Scientist: The target is a gammaproteobacterial diadenosine tetraphosphate (Ap4A) hydrolase. The site is made mostly of loops and strands, and the binder is a 63-residue helical minibinder.

Target sequence: MSDNALKVFQEKFRVHELSIAETPGWILSVRPQQLTLGSMVLSVQTEAKSFAELTACQCQEMGQLLAHAEQLVKERLDAVRINVLCLMMQDPLLHFHVFPRYAEPLQFAGQVWQDEDWPGPPLIRPVVTDQAVLHELQGIFK

Starting binder: NKKPGDPGFDLEEYLKEDLEKTEKEYEERKKAIEEAGLGEAALKAVEYKKRVAESRLNMYEFL

Structure prediction before any mutation:
Amino acid sequence: MSDNALKVFQEKFRVHELSIAETPGWILSVRPQQLTLGSMVLSVQTEAKSFAELTACQCQEMGQLLAHAEQLVKERLDAVRINVLCLMMQDPLLHFHVFPRYAEPLQFAGQVWQDEDWPGPPLIRPVVTDQAVLHELQGIFK
Amino acid sequence: NKKPGDPGFDLEEYLKEDLEKTEKEYEERKKAIEEAGLGEAALKAVEYKKRVAESRLNMYEFL
């Protein structure tokens, strides 16, 4: 069912349910399992599995949504910057994991969130994330 | 013991086994550090090694 690989990916990451912004070729969404507070996924809305398959317009959309993600986390969560991982391992469709980075602990949705590794490389440790936190994040980013 | 590249090598199984070994080593070293009265810096170094092993498996499973 290669024609449905996009649908399977989008269901796995709940990209439409947790959407923030989209273009014809890309969608930015709240990551269901948060890494740092405000973690997002930027993913294709096509079957593209390589950067060579992107049109110039789709490349521009990609950069614009990354810039938008950066603006949102800096403005709404006081992040220092974003870090981005592009790792097509078990999911071959083009996507990015976007993490805000923080110099200080912060309060959000009744919890304290901390980027323990800053300013070093982020170590991947998914955070147990309540649905209420995900929807609150989506609300501040839309 | 299979190595990367050997027939039948399973990366996920390897990473899980590596994490188990690292967690055991972590607990042993943590106990020794605490019994010796060593400071927070020594604990942080031991914890970092554990977190790296965890991160390697997490990258495979969650990214």
């Amino acid at each position: 069912m290669s024609d449905n690989a996009l649908k399977v990916f989008q269901e796995k990451f709940r990209v439409h349910e947790l959407s923030i912004a989209e273009t014809p070729g890309w969608i930015l969404s709240v990551r269901p399992q948060q890494l740092t507070l405000g973690s997002m996924v930027l993913s294709v809305q096509t079957e593209a599995k390589s950067f060579a398959e992107l049109t110039a317009c789709q490349c521009q959309e990609m950069g614009q949504l990354l810039a938008h993600a950066e603006q949102l986390v800096k403005e709404r969560l006081d992040a220092v910057r974003i870090n981005v991982l592009c790792l097509m391992m078990q999911d071959p469709l083009l996507h990015f994991h976007v993490f805000p980075r923080y110099a200080e602990p912060l309060q959000f949705a009744g919890q304290v969130w901390q980027d323990e590794d800053w300013p070093g490389p982020p170590l991947i440790r998914p955070v147990v994330t309540d649905q209420a936190v995900l929807h609150e994040l989506q609300g501040i980013f839309k | 013991n299979k190595k990367p590249g050997d027939p039948g090598f399973d990366l996920e199984e390897y990473l899980k086994e590596d994490l188990e070994k690292t967690e055991k080593e972590y607990e042993e070293r943590k106990k020794a550090i605490e019994e010796a009265g060593l400071g927070e810096a020594a604990l942080k170094a031991v914890e970092y090694k554990k977190r790296v092993a965890e991160s390697r498996l997490n990258m495979y499973e969650f990214l």

How do they meet?

Colleague: All the structures and effects here are model predictions, untested by experiment. Along the binder's second helix, Tyr48, Arg51, Val52 and Ser55 gather around target Leu123, and Arg51 pairs with target Glu116 and Asp117. Binder Ser55 and Asn58 hydrogen-bond to the backbone of target Ile124, while Met59 lies against that residue. Binder Tyr60, Phe62 and Leu63 reach target Gln90, Pro126 and His97, respectively.

Scientist: What does K49E+F62H do?

Colleague: It is predicted to strengthen binding, and becomes the parent. Binder His62 keeps the backbone hydrogen bond to target Arg31 and the contact with Pro126, but no longer rests on Gln33. Binder Met59 and Leu63 gain target Leu87, and Tyr60 gains target Met89. That added hydrophobic packing may explain the gain, though Glu49 could contribute without a lasting contact.

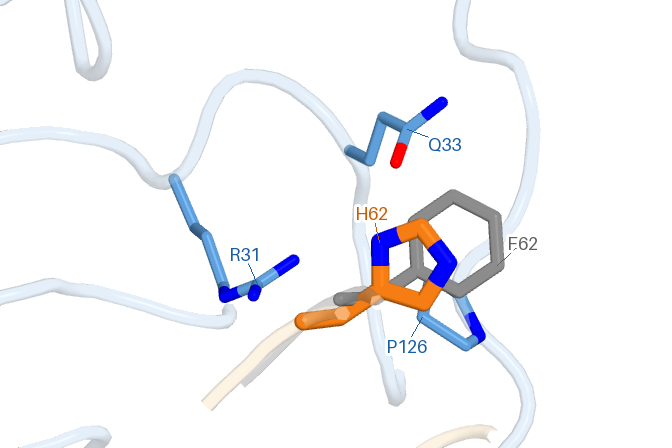
F62H, with the old side chain gray, the new one orange, and target Arg31, Gln33 and Pro126 blue. Here and below, any dashes link polar atoms that lie close in one sampled model; the text follows the consensus of the predictions, so the two can differ.

Scientist: And H62L+L63F?

Colleague: Binding is predicted to weaken. Leu62 keeps the histidine's contacts. Phe63 reaches further, to target Leu35, Leu85 and Phe99, but loses the backbone hydrogen bonds to His95 and His97. Binder Met59 and Tyr60 also give up their new packing, so the larger ring may displace the helix end.

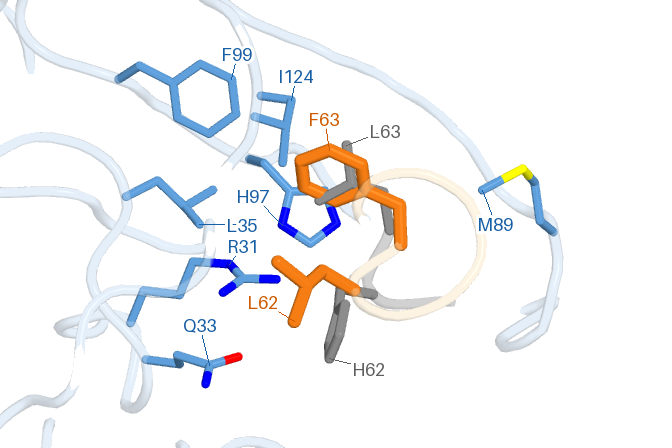
H62L+L63F among target Arg31, Leu35, His97, Phe99 and Ile124.

Scientist: How about E54W+M59I+E61K?

Colleague: This variant is predicted to weaken binding greatly, and no reliable bound structure emerges. Both glutamates only grazed the target, whereas Met59 lay against target Leu87 and Ile124. Branched isoleucine may fit there less well than flexible methionine, but the bulky tryptophan or the charge reversal could also be responsible.

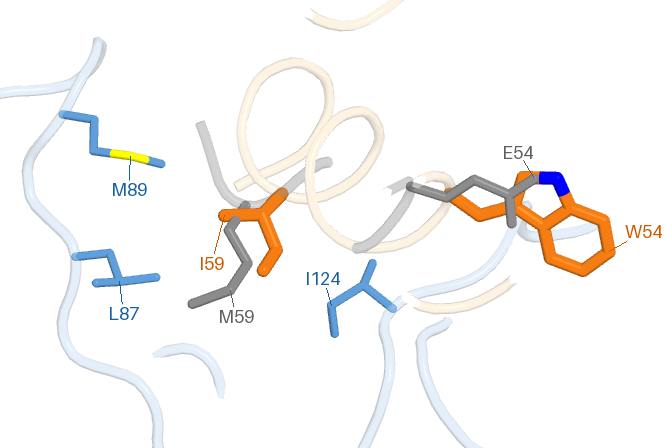
E54W+M59I beside target Leu87, Met89 and Ile124.

Scientist: What happens with H62T+L63V?

Colleague: The prediction is weaker binding. Thr62 loses the backbone bond to target Arg31 and the contact with Pro126. Val63 stays among the target's hydrophobic residues and adds Leu85, but drops the backbone bond to His97. Although binder Ser55 gains target Ile124, the shorter pair seems to anchor the tip less well.

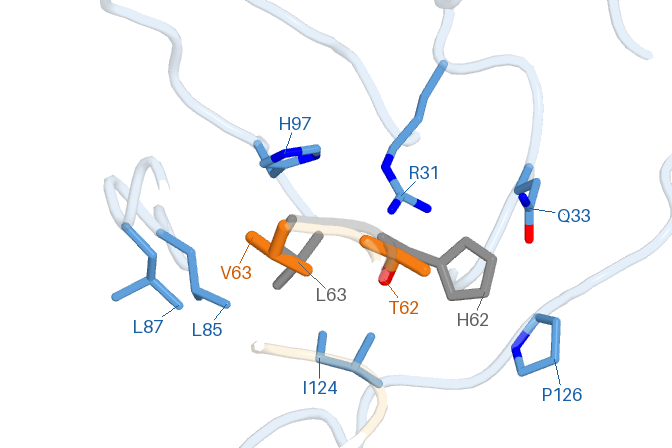
H62T+L63V with target Arg31, Leu85, Leu87, His97 and Pro126.

Scientist: And Y60W+E61L+L63G?

Colleague: Predicted binding weakens sharply, with the binder's placement uncertain. Glycine removes the side chain that sat against target Leu87, His97 and Ile124, a plausible cause. Tryptophan might also disturb the fit that Tyr60 had with target Met89 and Gln90.

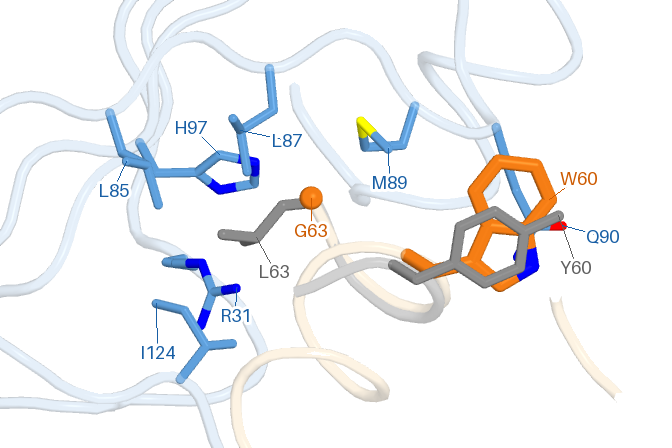
Y60W+L63G near target Leu87, Met89, Gln90, His97 and Ile124.

Scientist: What of R51A+E61A+H62R?

Colleague: It is predicted to weaken binding substantially, and gives no dependable complex. Alanine cannot replace the salt bridge from Arg51 to target Asp117, and Arg62 would bring positive charge near target Arg31. Either could hurt.

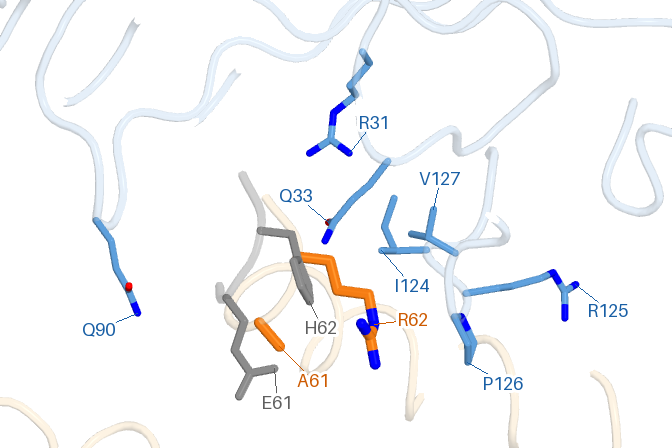
E61A+H62R beside target Arg31, Gln33, Gln90 and Pro126.

Scientist: How does Y48L+L63Q fare?

Colleague: Much weaker binding is predicted, without a clear docking position. Glutamine puts a polar amide where Leu63 met largely nonpolar surface, and burying an unpaired amide is costly. The variant also removes the Tyr48 ring from target Leu123.

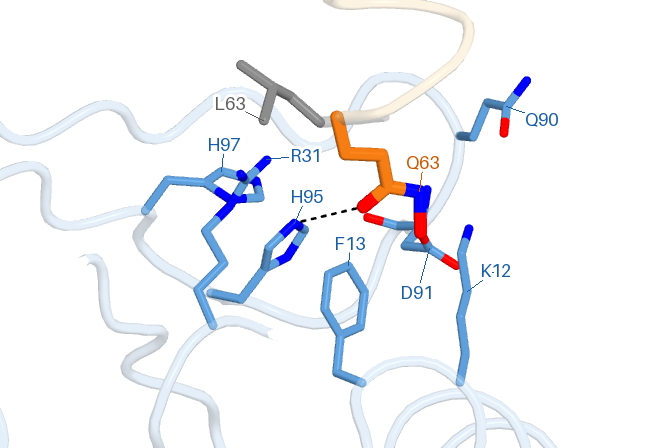
L63Q with target Arg31, Gln90, Asp91, His95 and His97.

Scientist: And R51Y+N58W?

Colleague: That pair is predicted to weaken binding. Tyr51 leans on target Arg125, giving up the Asp117 salt bridge and Leu123. Trp58 adds target Gln33 and Leu35 but loses the hydrogen bond to the Ile124 backbone, and binder Met59 and Leu63 shed some packing. The new surface apparently fails to repay those losses.

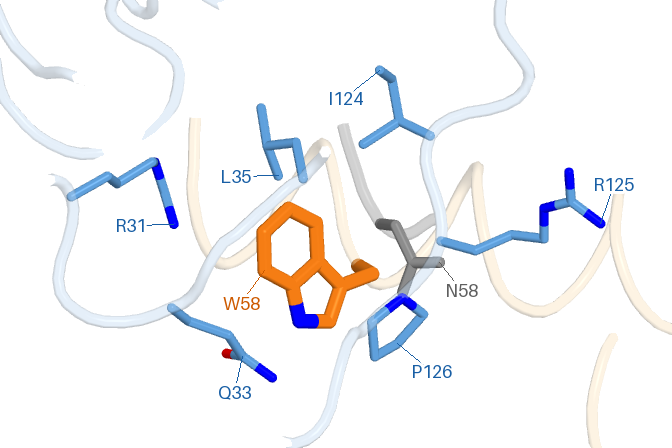
N58W among target Gln33, Leu35, Ile124 and Pro126.

Scientist: What about R51K+M59R?

Colleague: Binding is expected to weaken greatly, and the complex is too uncertain to interpret. Lysine keeps the charge of Arg51 with less reach toward target Asp117. Arg59 would place a charge where methionine touched target Leu87 and Ile124, probably a poor match.

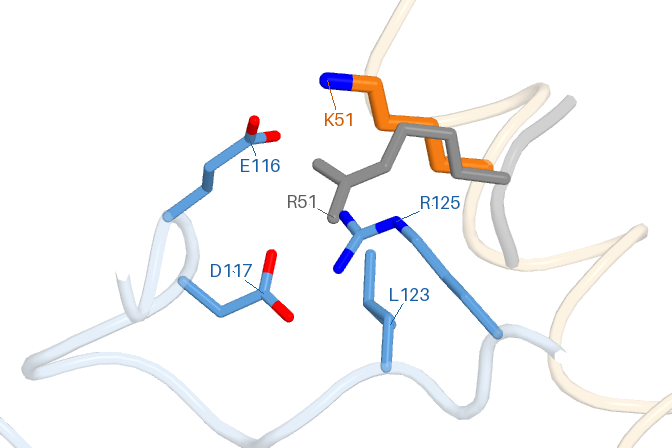
R51K near target Glu116, Asp117, Leu123 and Arg125.

Scientist: And R51Y+Y60F+L63D?

Colleague: These are predicted to weaken binding severely, leaving no trustworthy arrangement. Asp63 would carry a carboxylate into the leucine's hydrophobic surroundings, while Tyr51 cannot form a salt bridge. Any effect of removing the Tyr60 hydroxyl is hidden among these changes.

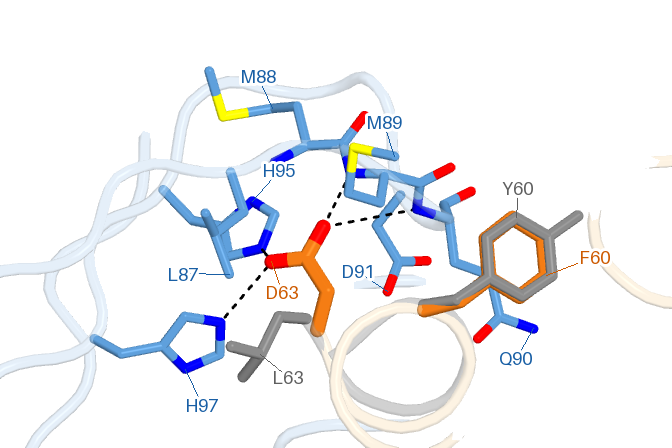
Y60F+L63D beside target Leu87, Met89, Gln90, His95 and His97.

Scientist: What does R51Y+S55G+N58D give?

Colleague: A large predicted weakening, again with no settled binding mode. Besides replacing the arginine, it alters both residues that hydrogen-bonded to the backbone of target Ile124. Glycine has no hydroxyl and tends to destabilize helices, and aspartate lacks asparagine's side-chain donor.

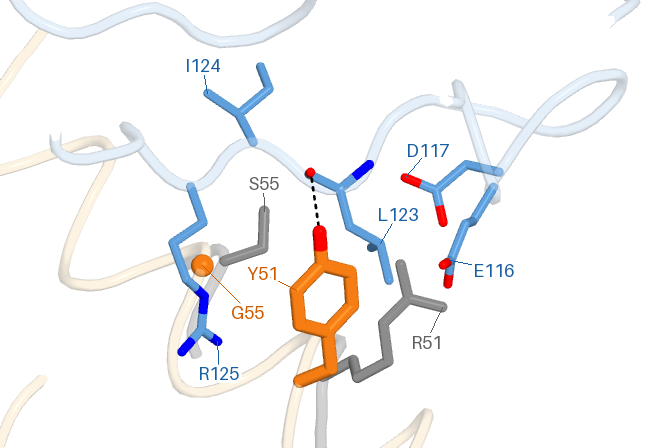
R51Y+S55G with target Asp117, Leu123, Ile124 and Arg125.

Scientist: How about F9V+D18E?

Colleague: This variant is predicted to strengthen binding and is the new parent. Neither position holds a contact with the target, before or after. Elsewhere, binder Leu11 meets target Gln90, His62 hydrogen-bonds to target Gln33, and Leu63 reaches target Phe99. Meanwhile Met59 leaves target Leu87, and the backbone bonds from Tyr60 and Leu63 to target Gln90 and His95 disappear. The binder may sit differently, but the contacts don't show why that helps.

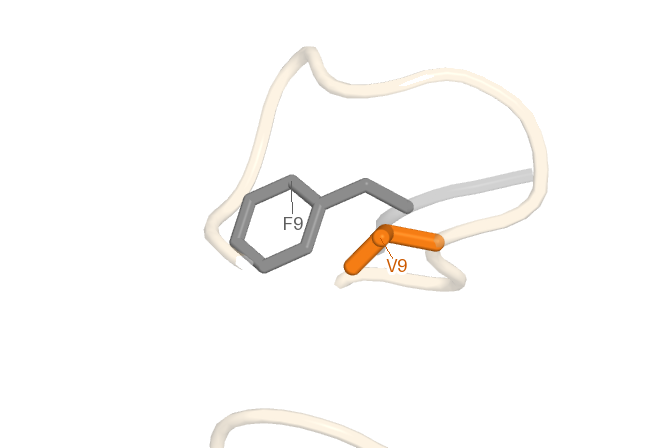
F9V, with the old binder laid onto the new pose and no target residue close enough to draw.

Scientist: And L19F+E23D+L63I?

Colleague: Predicted binding strengthens, so these mutations carry forward. Binder positions 19 and 23 make no persistent target contact. Ile63 keeps target Leu85, Leu87, His97 and Ile124 while letting go of Phe99. Its shape may suit that pocket, or the changes in the first helix may help indirectly; the contacts don't decide it.

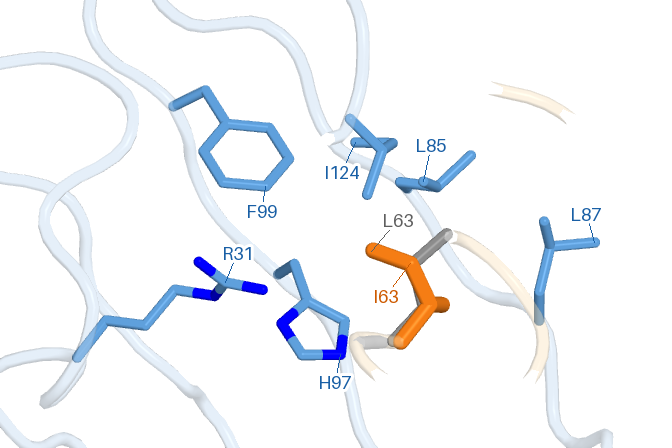
L63I among target Leu85, Leu87, His97, Phe99 and Ile124.

Scientist: What happens with Y48M+N58M+M59S?

Colleague: It is predicted to weaken binding markedly. Met48 only brushes target Leu123, and Ser59 hardly reaches target Ile124. Met58 still lies along that loop but cannot supply asparagine's hydrogen bond to its backbone. The grip on the loop seems to loosen all along the helix.

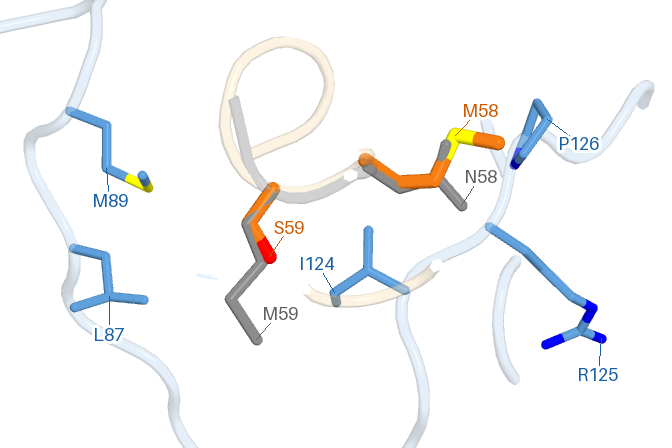
N58M+M59S beside target Met89, Ile124, Arg125 and Pro126.

Scientist: And I33V+E34K+Y60F?

Colleague: Far weaker binding is predicted. Phe60 trades packing against target Met89 for a backbone bond to Gln90, while binder Ile63 picks up Met89 and Asn58 gains target Pro126. These shifts hardly explain so large a loss. Binder positions 33 and 34 have no stable target contact, but might affect the binder's own fold or charge.

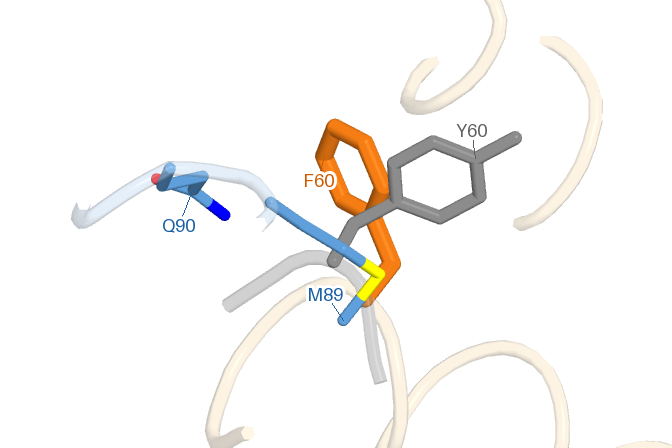
Y60F next to target Met89 and Gln90.

Scientist: What about L11D+R51A?

Colleague: The pair is predicted to weaken binding greatly. Ala51 loses the salt bridge to target Asp117 and most of the contact with Leu123, suggesting that arginine serves through both its charge and its long aliphatic stem. Binder Asp11 also retains little of the leucine's contact with target Gln90, so both mutations may matter.

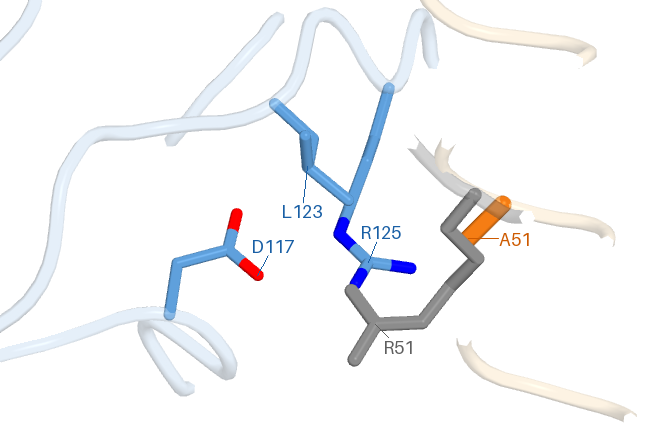
R51A with target Asp117, Leu123 and Arg125.

Scientist: How does S55M+I63Y fare?

Colleague: Modelled binding weakens steeply, and the binder finds no convincing position. Methionine replaces a small serine that hydrogen-bonded to the backbone of target Ile124, and tyrosine brings a large, polar-tipped ring to the Ile63 pocket. Crowding is plausible at either place.

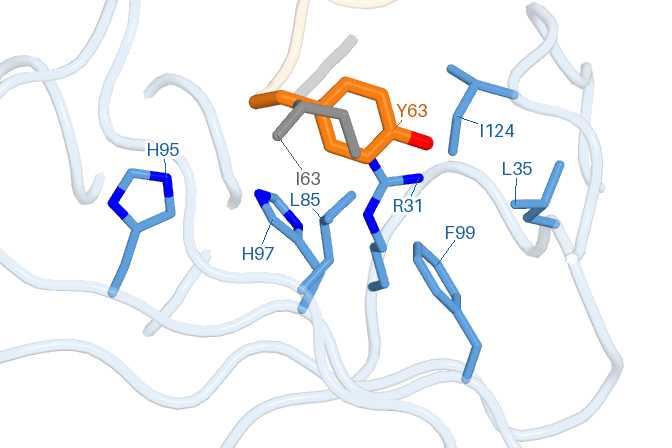
I63Y among target Leu35, Leu85, His95, His97 and Phe99.

Scientist: And N58I+M59S?

Colleague: Binding is predicted to weaken a great deal, with no reliable geometry to inspect. Isoleucine cannot make the side-chain hydrogen bond of Asn58, and serine offers little of the nonpolar surface of Met59. Both probably undermine the hold on target Ile124.

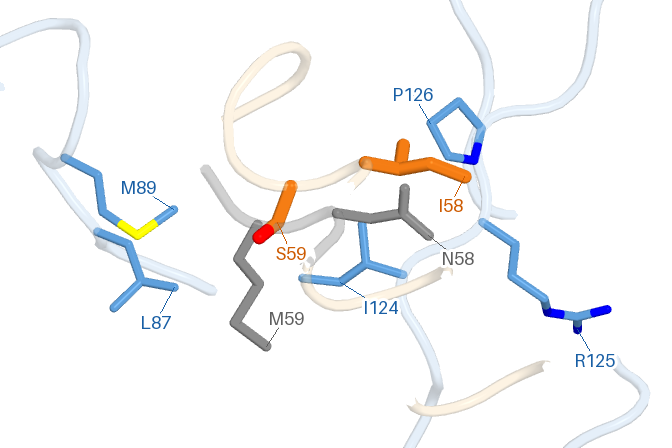
N58I+M59S near target Ile124, Arg125 and Pro126.

Scientist: What does R51F+I63L do?

Colleague: It is predicted to weaken binding strongly. Phe51 has no salt bridge and scarcely meets target Leu123. Leu63 regains target Phe99 but leaves Leu85 and Leu87, and binder Ser55, Asn58 and Tyr60 each lose packing. Since leucine served in earlier parents, losing the arginine is the likelier cause, though it isn't isolated.

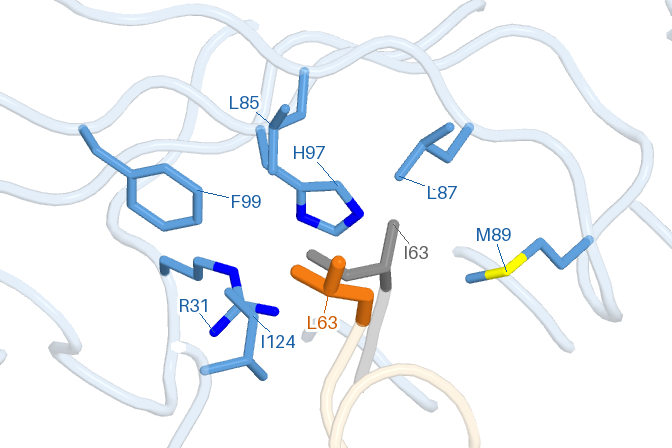
I63L with target Leu85, Leu87, His97, Phe99 and Ile124.

Scientist: Which design comes out best overall?

Colleague: The one carrying F9V+D18E+L19F+E23D+K49E+F62H+L63I, which is predicted to bind much more strongly than the start, with a confidently modelled interface.

Final binder: NKKPGDPGVDLEEYLKEEFEKTDKEYEERKKAIEEAGLGEAALKAVEYEKRVAESRLNMYEHI

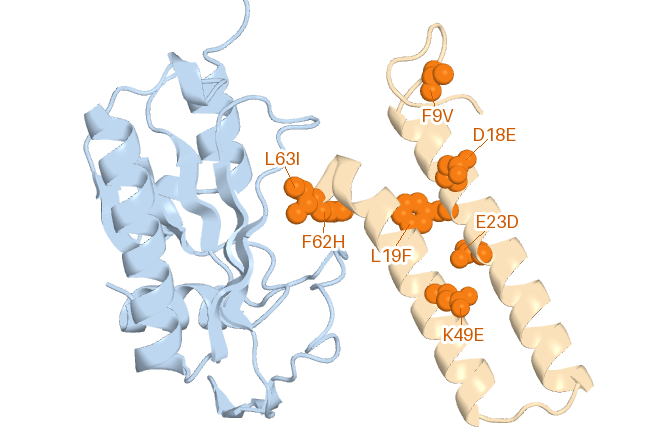
The final complex, with the target pale blue, the binder pale orange and side chains that differ from the start as orange spheres.

Scientist: So what does this target want from a binder?

Colleague: The predictions favor a helix laid along target Leu123 and Ile124. Binder Tyr48, Val52 and Met59 supply nonpolar cover, small Ser55 and the Asn58 amide hydrogen-bond to the loop's backbone, and Arg51 pairs with target Asp117. Near the tip, they favor Tyr60 against target Met89, His62 by target Arg31, Gln33 and Pro126, and isoleucine or leucine at binder position 63 against target Leu85, Leu87 and His97. Binder Leu11 adds a contact with target Gln90.

They disfavor variants that replace Arg51, remove the hydrogen bonds to the loop, make position 59 polar, or put a tiny, polar, charged or aromatic residue at 63. Mutations away from the interface can matter too. Because every variant combines mutations, each single-position preference remains an inference.